Designing a nanobody against an Embleya PpiC domain

The nanobody covers a mixed surface on a PpiC domain-containing protein from Embleya: a helical patch of proline, leucine and alanine, a neighbouring stretch of strands bearing histidines, and loops that carry tyrosines and charged residues.

Target sequence: MIDNSVTALGPGAPGGDDPGATMSDALEYHVLHIAVETESEGRAILDELARDPGRFGELARKRSKDPLSAAKGGDLGWGQEDDYADAFAEALVALRPGRVSDLVPAQYGFHIIKLVDTRPARHVDED

Starting nanobody: EVQLVESGGRLVRTGGSLRLSCAASGRTLSNFSMGWFRQAPGKEREVVAAISGNGRETWHADFVKGRFTISRDNAKNTVYLQMNSLKPEDTAVYYCAAWNVLGDDGFTYYWGQGTQVTVSS

Predicted structure:
Amino acid sequence: MIDNSVTALGPGAPGGDDPGATMSDALEYHVLHIAVETESEGRAILDELARDPGRFGELARKRSKDPLSAAKGGDLGWGQEDDYADAFAEALVALRPGRVSDLVPAQYGFHIIKLVDTRPARHVDED
Amino acid sequence: EVQLVESGGRLVRTGGSLRLSCAASGRTLSNFSMGWFRQAPGKEREVVAAISGNGRETWHADFVKGRFTISRDNAKNTVYLQMNSLKPEDTAVYYCAAWNVLGDDGFTYYWGQGTQVTVSS
Repeated sequence: MIDNSVTALGPGAPGGDDPGATMSDALEYHVLHIAVETESEGRAILDELARDPGRFGELARKRSKDPLSAAKGGDLGWGQEDDYADAFAEALVALRPGRVSDLVPAQYGFHIIKLVDTRPARHVDED
Repeated sequence: EVQLVESGGRLVRTGGSLRLSCAASGRTLSNFSMGWFRQAPGKEREVVAAISGNGRETWHADFVKGRFTISRDNAKNTVYLQMNSLKPEDTAVYYCAAWNVLGDDGFTYYWGQGTQVTVSS
């Protein structure tokens, strides 16, 4: 929760420089993906998801080229922004929970990304 | 830099067994997924089995289920494919691969040069 009002907190408050001060600006993301080799395959999957958004897991199991996550309906688990390649991360942080990205290029193909949920990072470790 | 070197491919009879090894070097791969792919002449490369970096999750293609088992030994930086009940259709060049979907390189595979497996009647 960002609070833009002047805070009456004592001098021990966390020392953020942002006037809207968040306690932590790090998030974890619960991410699913479908990896495909070609743009045309990725577009076909996106068209199917537009018609039936509940099919993400099924399509991942059947069509994804990442076999470990495919077996789990595309599930990559929880991660932080810096855990992902730049193009993947850029697309991921632009999503709201429940939403699916457009095609995201990779070196050898494309991702379709679904953001399931976010949560505050378990801690910000300054040590 | 990742370097992968496969070994263990040879001629075996139908019903036989074979163990492939893939030694990795150049960097620590304990956070990389690894797997085995195969390619028969004139066919596209296809995934056979995959294993997570910590070794706790595995996946096997339906065409090898119950016959092949992937494993890894992170202390030796090596992934294995135990191949049992071999069939002539298993004849192919087998490639080891490593990838890390979460890394700076994006979703990319590092490939070995392959090892030939031939299964005779």

Residues are numbered sequentially along each chain, not by an antibody scheme. All structures and binding outcomes here come from computation, and none has been measured. Each design is built on and compared with the baseline, the best design so far, which at first is the starting nanobody. Changes always refer to the binder.

Problem: What does Ala50Tyr, in CDR2, do?

Solution: It ranks far worse, and Ala50 stays. The alanine's methyl group rests against target Leu68 on the helical patch, whereas the tyrosine design cannot be placed reliably on the target. A large ring probably has too little room here.

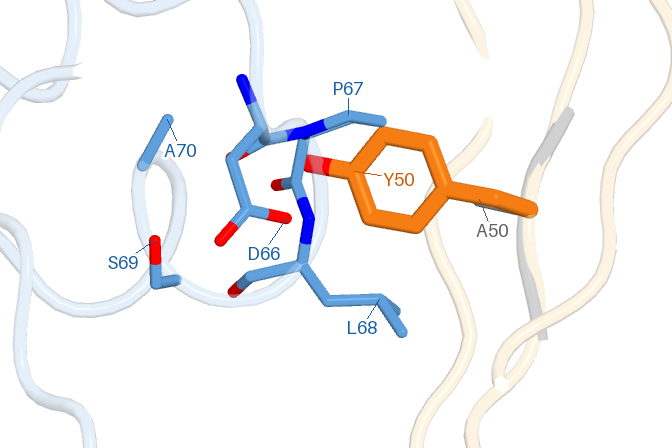
Ala50Tyr is overlaid on the baseline pose near target Pro67 and Leu68, with the old side chain gray, the new one orange and target residues blue. Only one of the repeated predictions is pictured each time, with dashes for its possible hydrogen bonds; a bond that most other predictions lack is treated as absent in the text.

Problem: How does Glu57Asp + Thr58Ile + Trp99Lys + Phe107Leu fare?

Solution: The design ranks worse and is dropped. In the baseline's CDR2, Glu57 forms a salt bridge with target Lys72, and Thr58 grazes target Leu68. In CDR3, Trp99 lies against target Pro67, and Phe107 against target Ala35, Lys65, Asp66 and His111. The new pose is uncertain. Trading a ring that covers proline for a charged chain may be costly, but no single change can be blamed.

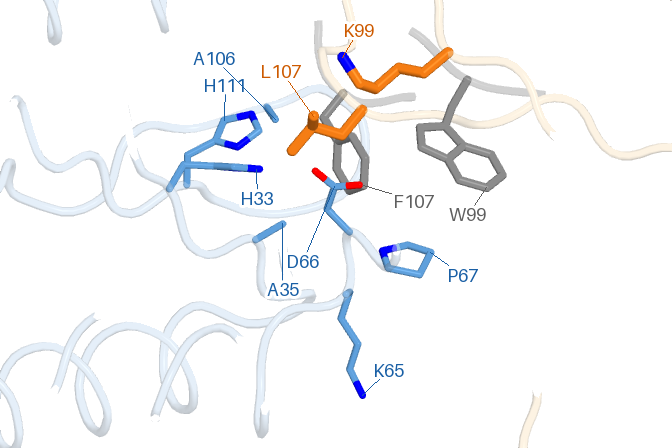
Phe107Leu and Trp99Lys are shown with target Ala35, Lys65, Asp66, Pro67 and His111.

Problem: What follows from Ser33Tyr + Ser52Tyr + Phe107Asp + Tyr109Trp?

Solution: Binding is predicted to be far weaker, so the baseline holds. Ser33 in CDR1 and Ser52 in CDR2 originally brush target Leu68, while Tyr109 in CDR3 hydrogen-bonds to the backbone of target Lys65. No dependable pose emerges for the new design. The added rings could crowd the helical patch, and aspartate would put a negative charge where Phe107 meets target Asp66, though these effects cannot be separated.

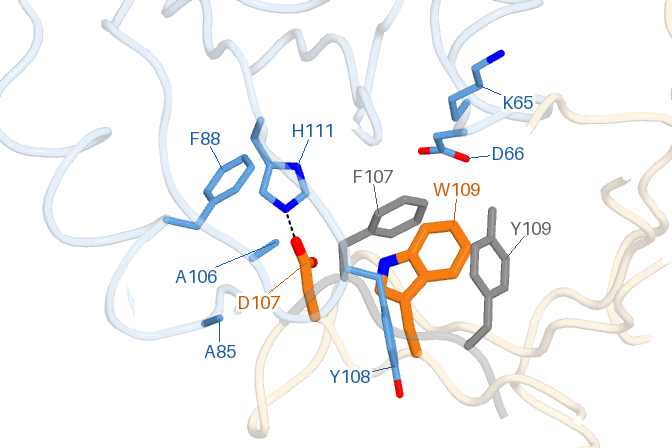
Phe107Asp and Tyr109Trp appear beside target Lys65, Asp66, Tyr108 and His111.

Problem: What happens with Tyr109Met alone?

Solution: The change is expected to reduce affinity and is not kept. Methionine has neither the aromatic ring nor the hydroxyl that can bond to the backbone of target Lys65. Either loss could matter, and the modelled complex is too uncertain to say which.

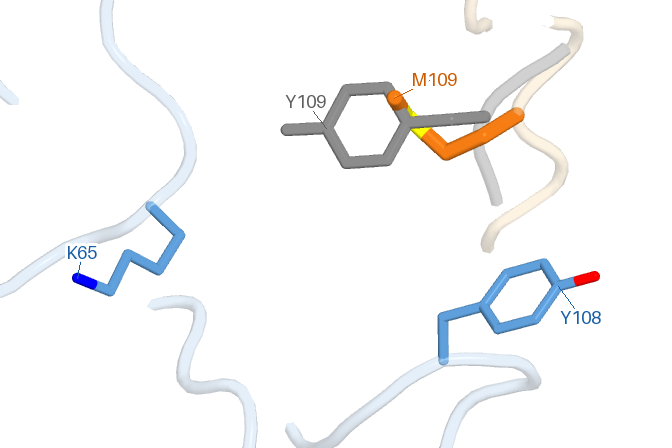
Tyr109Met is laid onto the baseline pose beside target Lys65 and Tyr108.

Problem: How does Ser52Tyr + Glu57Tyr + Trp59Ile + Gly103Val compare?

Solution: It ranks far worse and is set aside. In the baseline, Trp59 in CDR2 covers target Pro67 and Ala71, while Ser52 and CDR3's Gly103 only skim target Leu68 and Ala85, respectively. Tyrosine cannot reproduce Glu57's salt bridge to target Lys72, and enlarging two small residues may add strain. With no trustworthy new pose, the cause remains open.

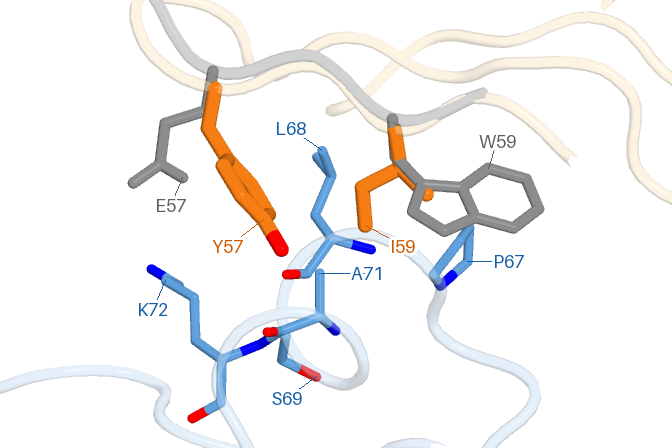
Glu57Tyr and Trp59Ile are superimposed on the baseline pose near target Pro67, Ala71 and Lys72.

Problem: What about Ser52Lys + Glu57Tyr + Trp59Gln + Leu102Val?

Solution: This design is predicted to bind more weakly, leaving the baseline in place. Its contacts cannot be assigned with confidence. CDR2 loses its acidic partner for target Lys72, gains a positive charge and turns polar where it covered target Pro67. In CDR3, valine may fall short of target Tyr84, which Leu102 reaches. Any of these could contribute.

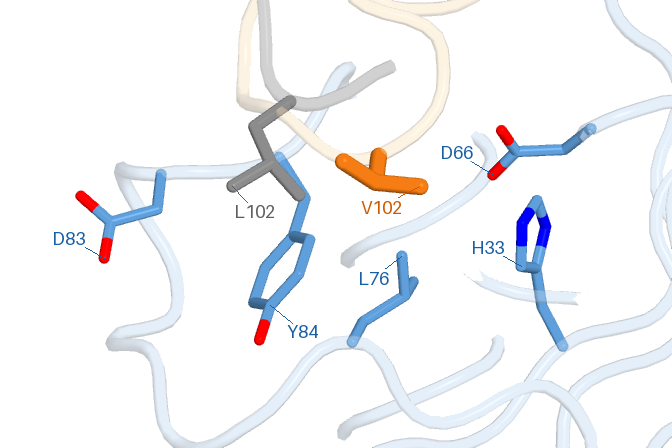
Leu102Val is overlaid on the baseline pose among target Leu76, Asp83 and Tyr84.

Problem: What is the effect of Val101Ile in CDR3?

Solution: It ranks about the same, and valine is retained. Both side chains sit against target His33, so the extra carbon appears to be tolerated without finding a new partner.

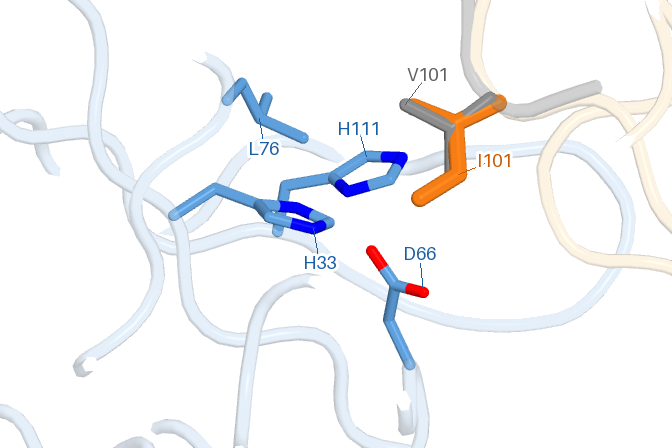
Val101Ile is shown with target His33, Asp66, Leu76 and His111.

Problem: What is the effect of Val101Leu?

Solution: Predicted affinity is essentially unchanged, and Val101 again stays. Leucine keeps the contact with target His33 and reaches target Leu76. Binder Leu102 also picks up target Asp83, and binder Phe107 picks up target His33. Added contacts do not necessarily improve a design.

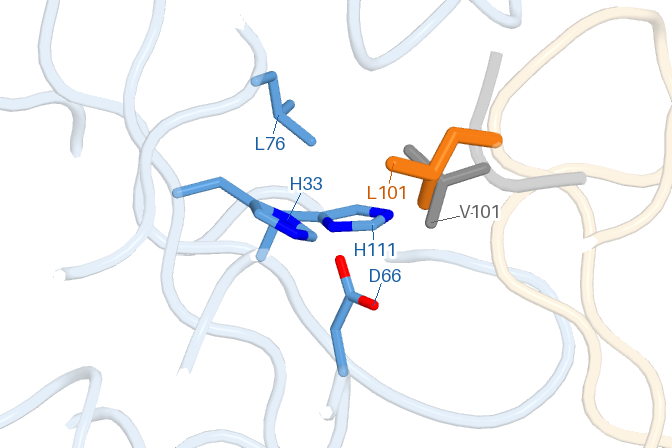
Val101Leu appears with target His33, Asp66, Leu76 and His111.

Problem: How does Tyr109Glu fare?

Solution: It ranks worse, so tyrosine remains. Tyr109 bonds to the backbone of target Lys65, while the glutamate design has no well-defined pose. Since a neutral and an acidic replacement both lose ground, something particular to tyrosine, perhaps its ring, seems useful.

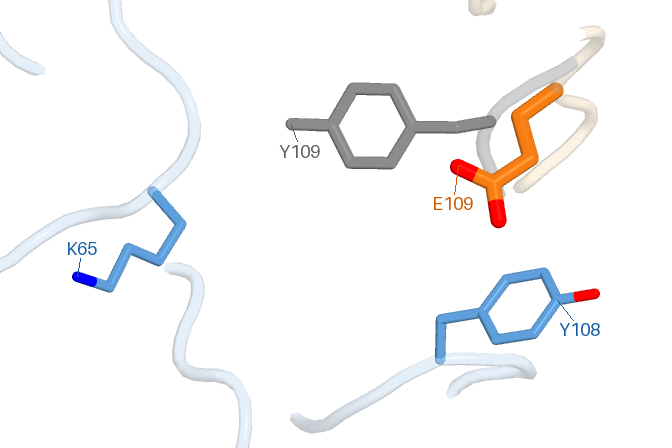
Tyr109Glu is placed on the baseline pose next to target Lys65 and Tyr108.

Problem: What does Trp59Met do?

Solution: It is expected to enhance affinity and becomes the baseline. Tryptophan presses on target Pro67 and Ala71, whereas methionine makes only light contact with these and target Leu68. The contacts do not explain the gain, although a slimmer, flexible nonpolar chain may be easier to fit against the helix.

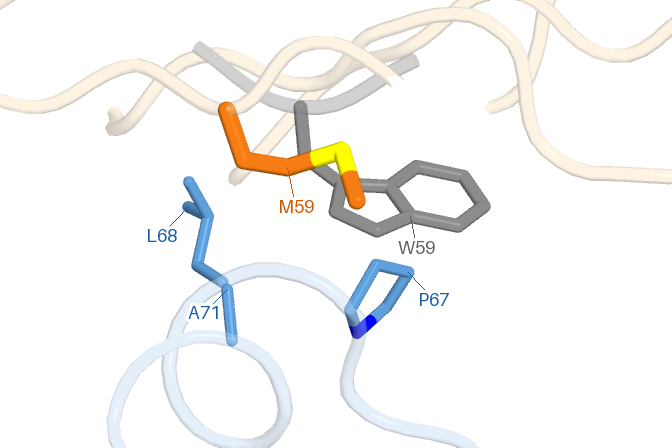
Trp59Met is shown against target Pro67, Leu68 and Ala71.

Problem: With Met59 in place, what does Phe107Leu do?

Solution: The design is predicted to bind more tightly and is carried forward. In this baseline, Phe107 contacts target Ala35 and Lys65. Leucine keeps both, adds target Val36, Glu37 and Tyr108, and forms a backbone-to-backbone hydrogen bond with that tyrosine. Binder Asp104 and Asp105 gain similar bonds to target Gln107 and Tyr108, respectively.

The smaller side chain plausibly lets CDR3 settle along the target loop. The same change appeared earlier in a combination that ranked worse, so a group's result need not apply to each member.

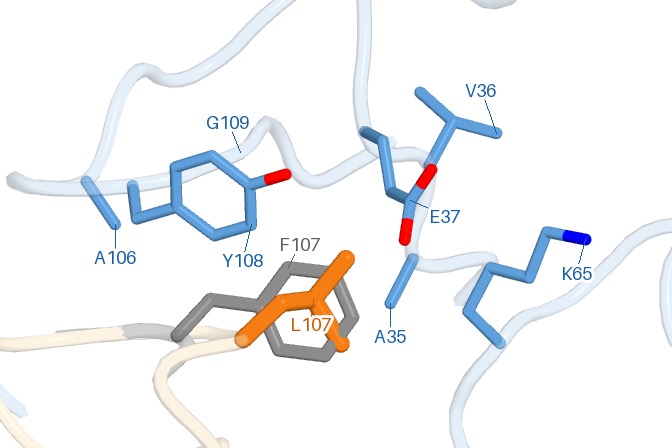
Phe107Leu is shown among target Ala35, Val36, Glu37, Lys65 and Tyr108.

Problem: What comes of Asp105Glu in CDR3?

Solution: It ranks better and joins the baseline. Both residues make the same main-chain hydrogen bond with target Tyr108 and carry the same charge. The contacts leave the advantage of the longer side chain unexplained.

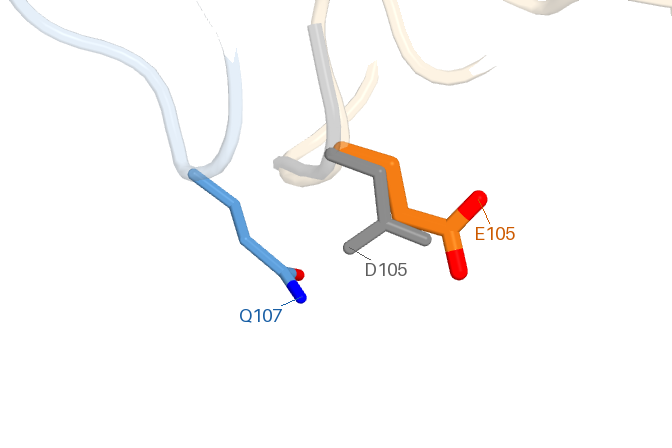
Asp105Glu is drawn beside target Gln107.

Problem: How does Gly53Pro + Glu57Asp + Thr108Arg + Tyr109Phe compare?

Solution: The combination is expected to enhance affinity, and all four changes are kept. Binder Arg108 lies against target Tyr108, which threonine only grazed. Position 53 in CDR2 has no lasting target contact before or after. Asp57 gives up the salt bridge and merely brushes target Leu68 and Lys72. Phe109 loses the hydrogen bond and skims target Lys65 and Pro67, and binder Met59 no longer rests on target Pro67.

Arginine pairs well with aromatic rings, and proline may stiffen CDR2, but neither can be credited alone. The two lost polar contacts appear dispensable in this setting.

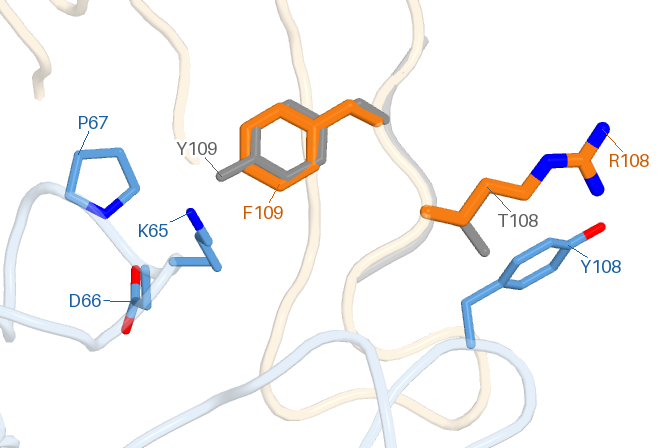
Tyr109Phe and Thr108Arg appear with target Lys65, Asp66, Pro67 and Tyr108.

Problem: What follows from Ala50Asp + Ile51Leu + Leu102Phe + Gly106Asp?

Solution: The design ranks far worse and is discarded. In the baseline, Ala50 sits on target Leu68, which Ile51 just reaches. Leu102 nestles among target Leu76, Tyr84 and Phe88, with a backbone bond to target Ala85, and Gly106 lightly touches target Ala106 and Tyr108. The new arrangement is unresolved. A charge against target Leu68, crowding at binder position 102 or lost glycine flexibility could each be responsible.

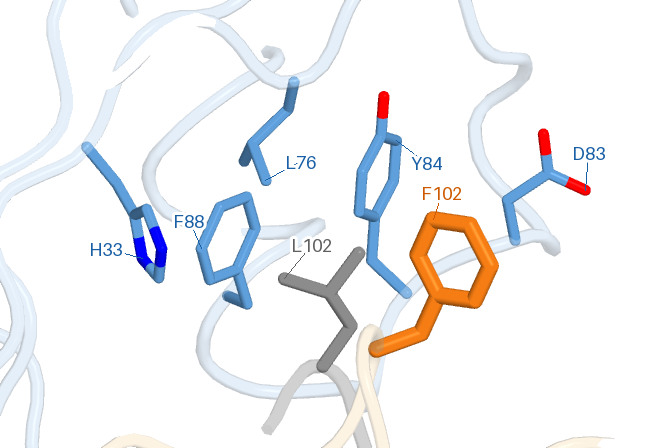
Leu102Phe is overlaid on the baseline pose among target Leu76, Tyr84 and Phe88.

Problem: What does Ala50Ile do?

Solution: It is predicted to bind more weakly, and alanine stays. Isoleucine keeps the contact with target Leu68 and adds target Pro67, but binder Met59 loses its hold on Leu68. As with tyrosine here, extra bulk seems to disturb a close fit.

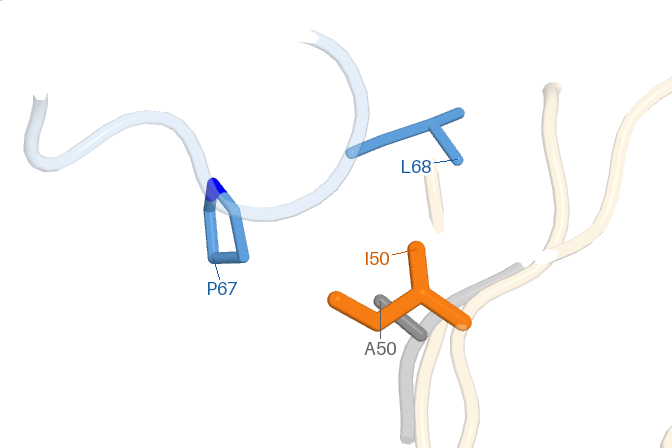
Ala50Ile is shown against target Pro67 and Leu68.

The best design overall is Gly53Pro + Glu57Asp + Trp59Met + Asp105Glu + Phe107Leu + Thr108Arg + Tyr109Phe. It ranks far better than the starting nanobody, and its interface is predicted with confidence.

Final sequence: EVQLVESGGRLVRTGGSLRLSCAASGRTLSNFSMGWFRQAPGKEREVVAAISPNGRDTMHADFVKGRFTISRDNAKNTVYLQMNSLKPEDTAVYYCAAWNVLGDEGLRFYWGQGTQVTVSS

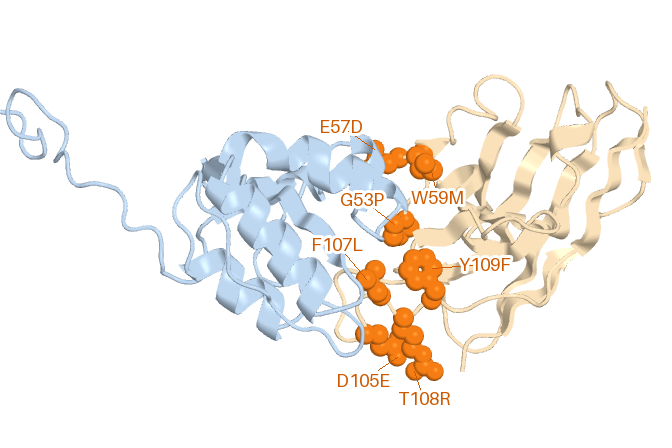
The whole final complex shows the target in pale blue and the binder in pale orange, with side chains that differ from the start as orange spheres.

On the target's helical patch, the predictions favor a close nonpolar fit. Binder framework residue Val47 and CDR3's Trp99 cover target Pro67, and Trp99 also hydrogen-bonds to target Asp66. A small alanine at binder position 50 suits target Leu68, and methionine is preferred to tryptophan at 59, beside target Leu68 and Ala71.

Across the strands and loops, they favor aliphatic CDR3 side chains and backbone pairing. Valine, isoleucine and leucine serve about equally at binder position 101, against target His33. Binder Leu102 meets target Leu76, Tyr84 and Phe88, and leucine is preferred to phenylalanine at binder position 107. The backbones of binder residues 102, 104, 105 and 107 bond to the target's loops, with glutamate favored over aspartate at 105. Binder Pro53, Asp57, Arg108 and Phe109 are supported only as a group.

The predictions argue against bulk at binder position 50 and against replacing the ring at 109 with methionine or glutamate. Less certainly, since the evidence comes from combined changes, they also disfavor large residues at 52 and charges at the nonpolar positions 50, 99 and 107.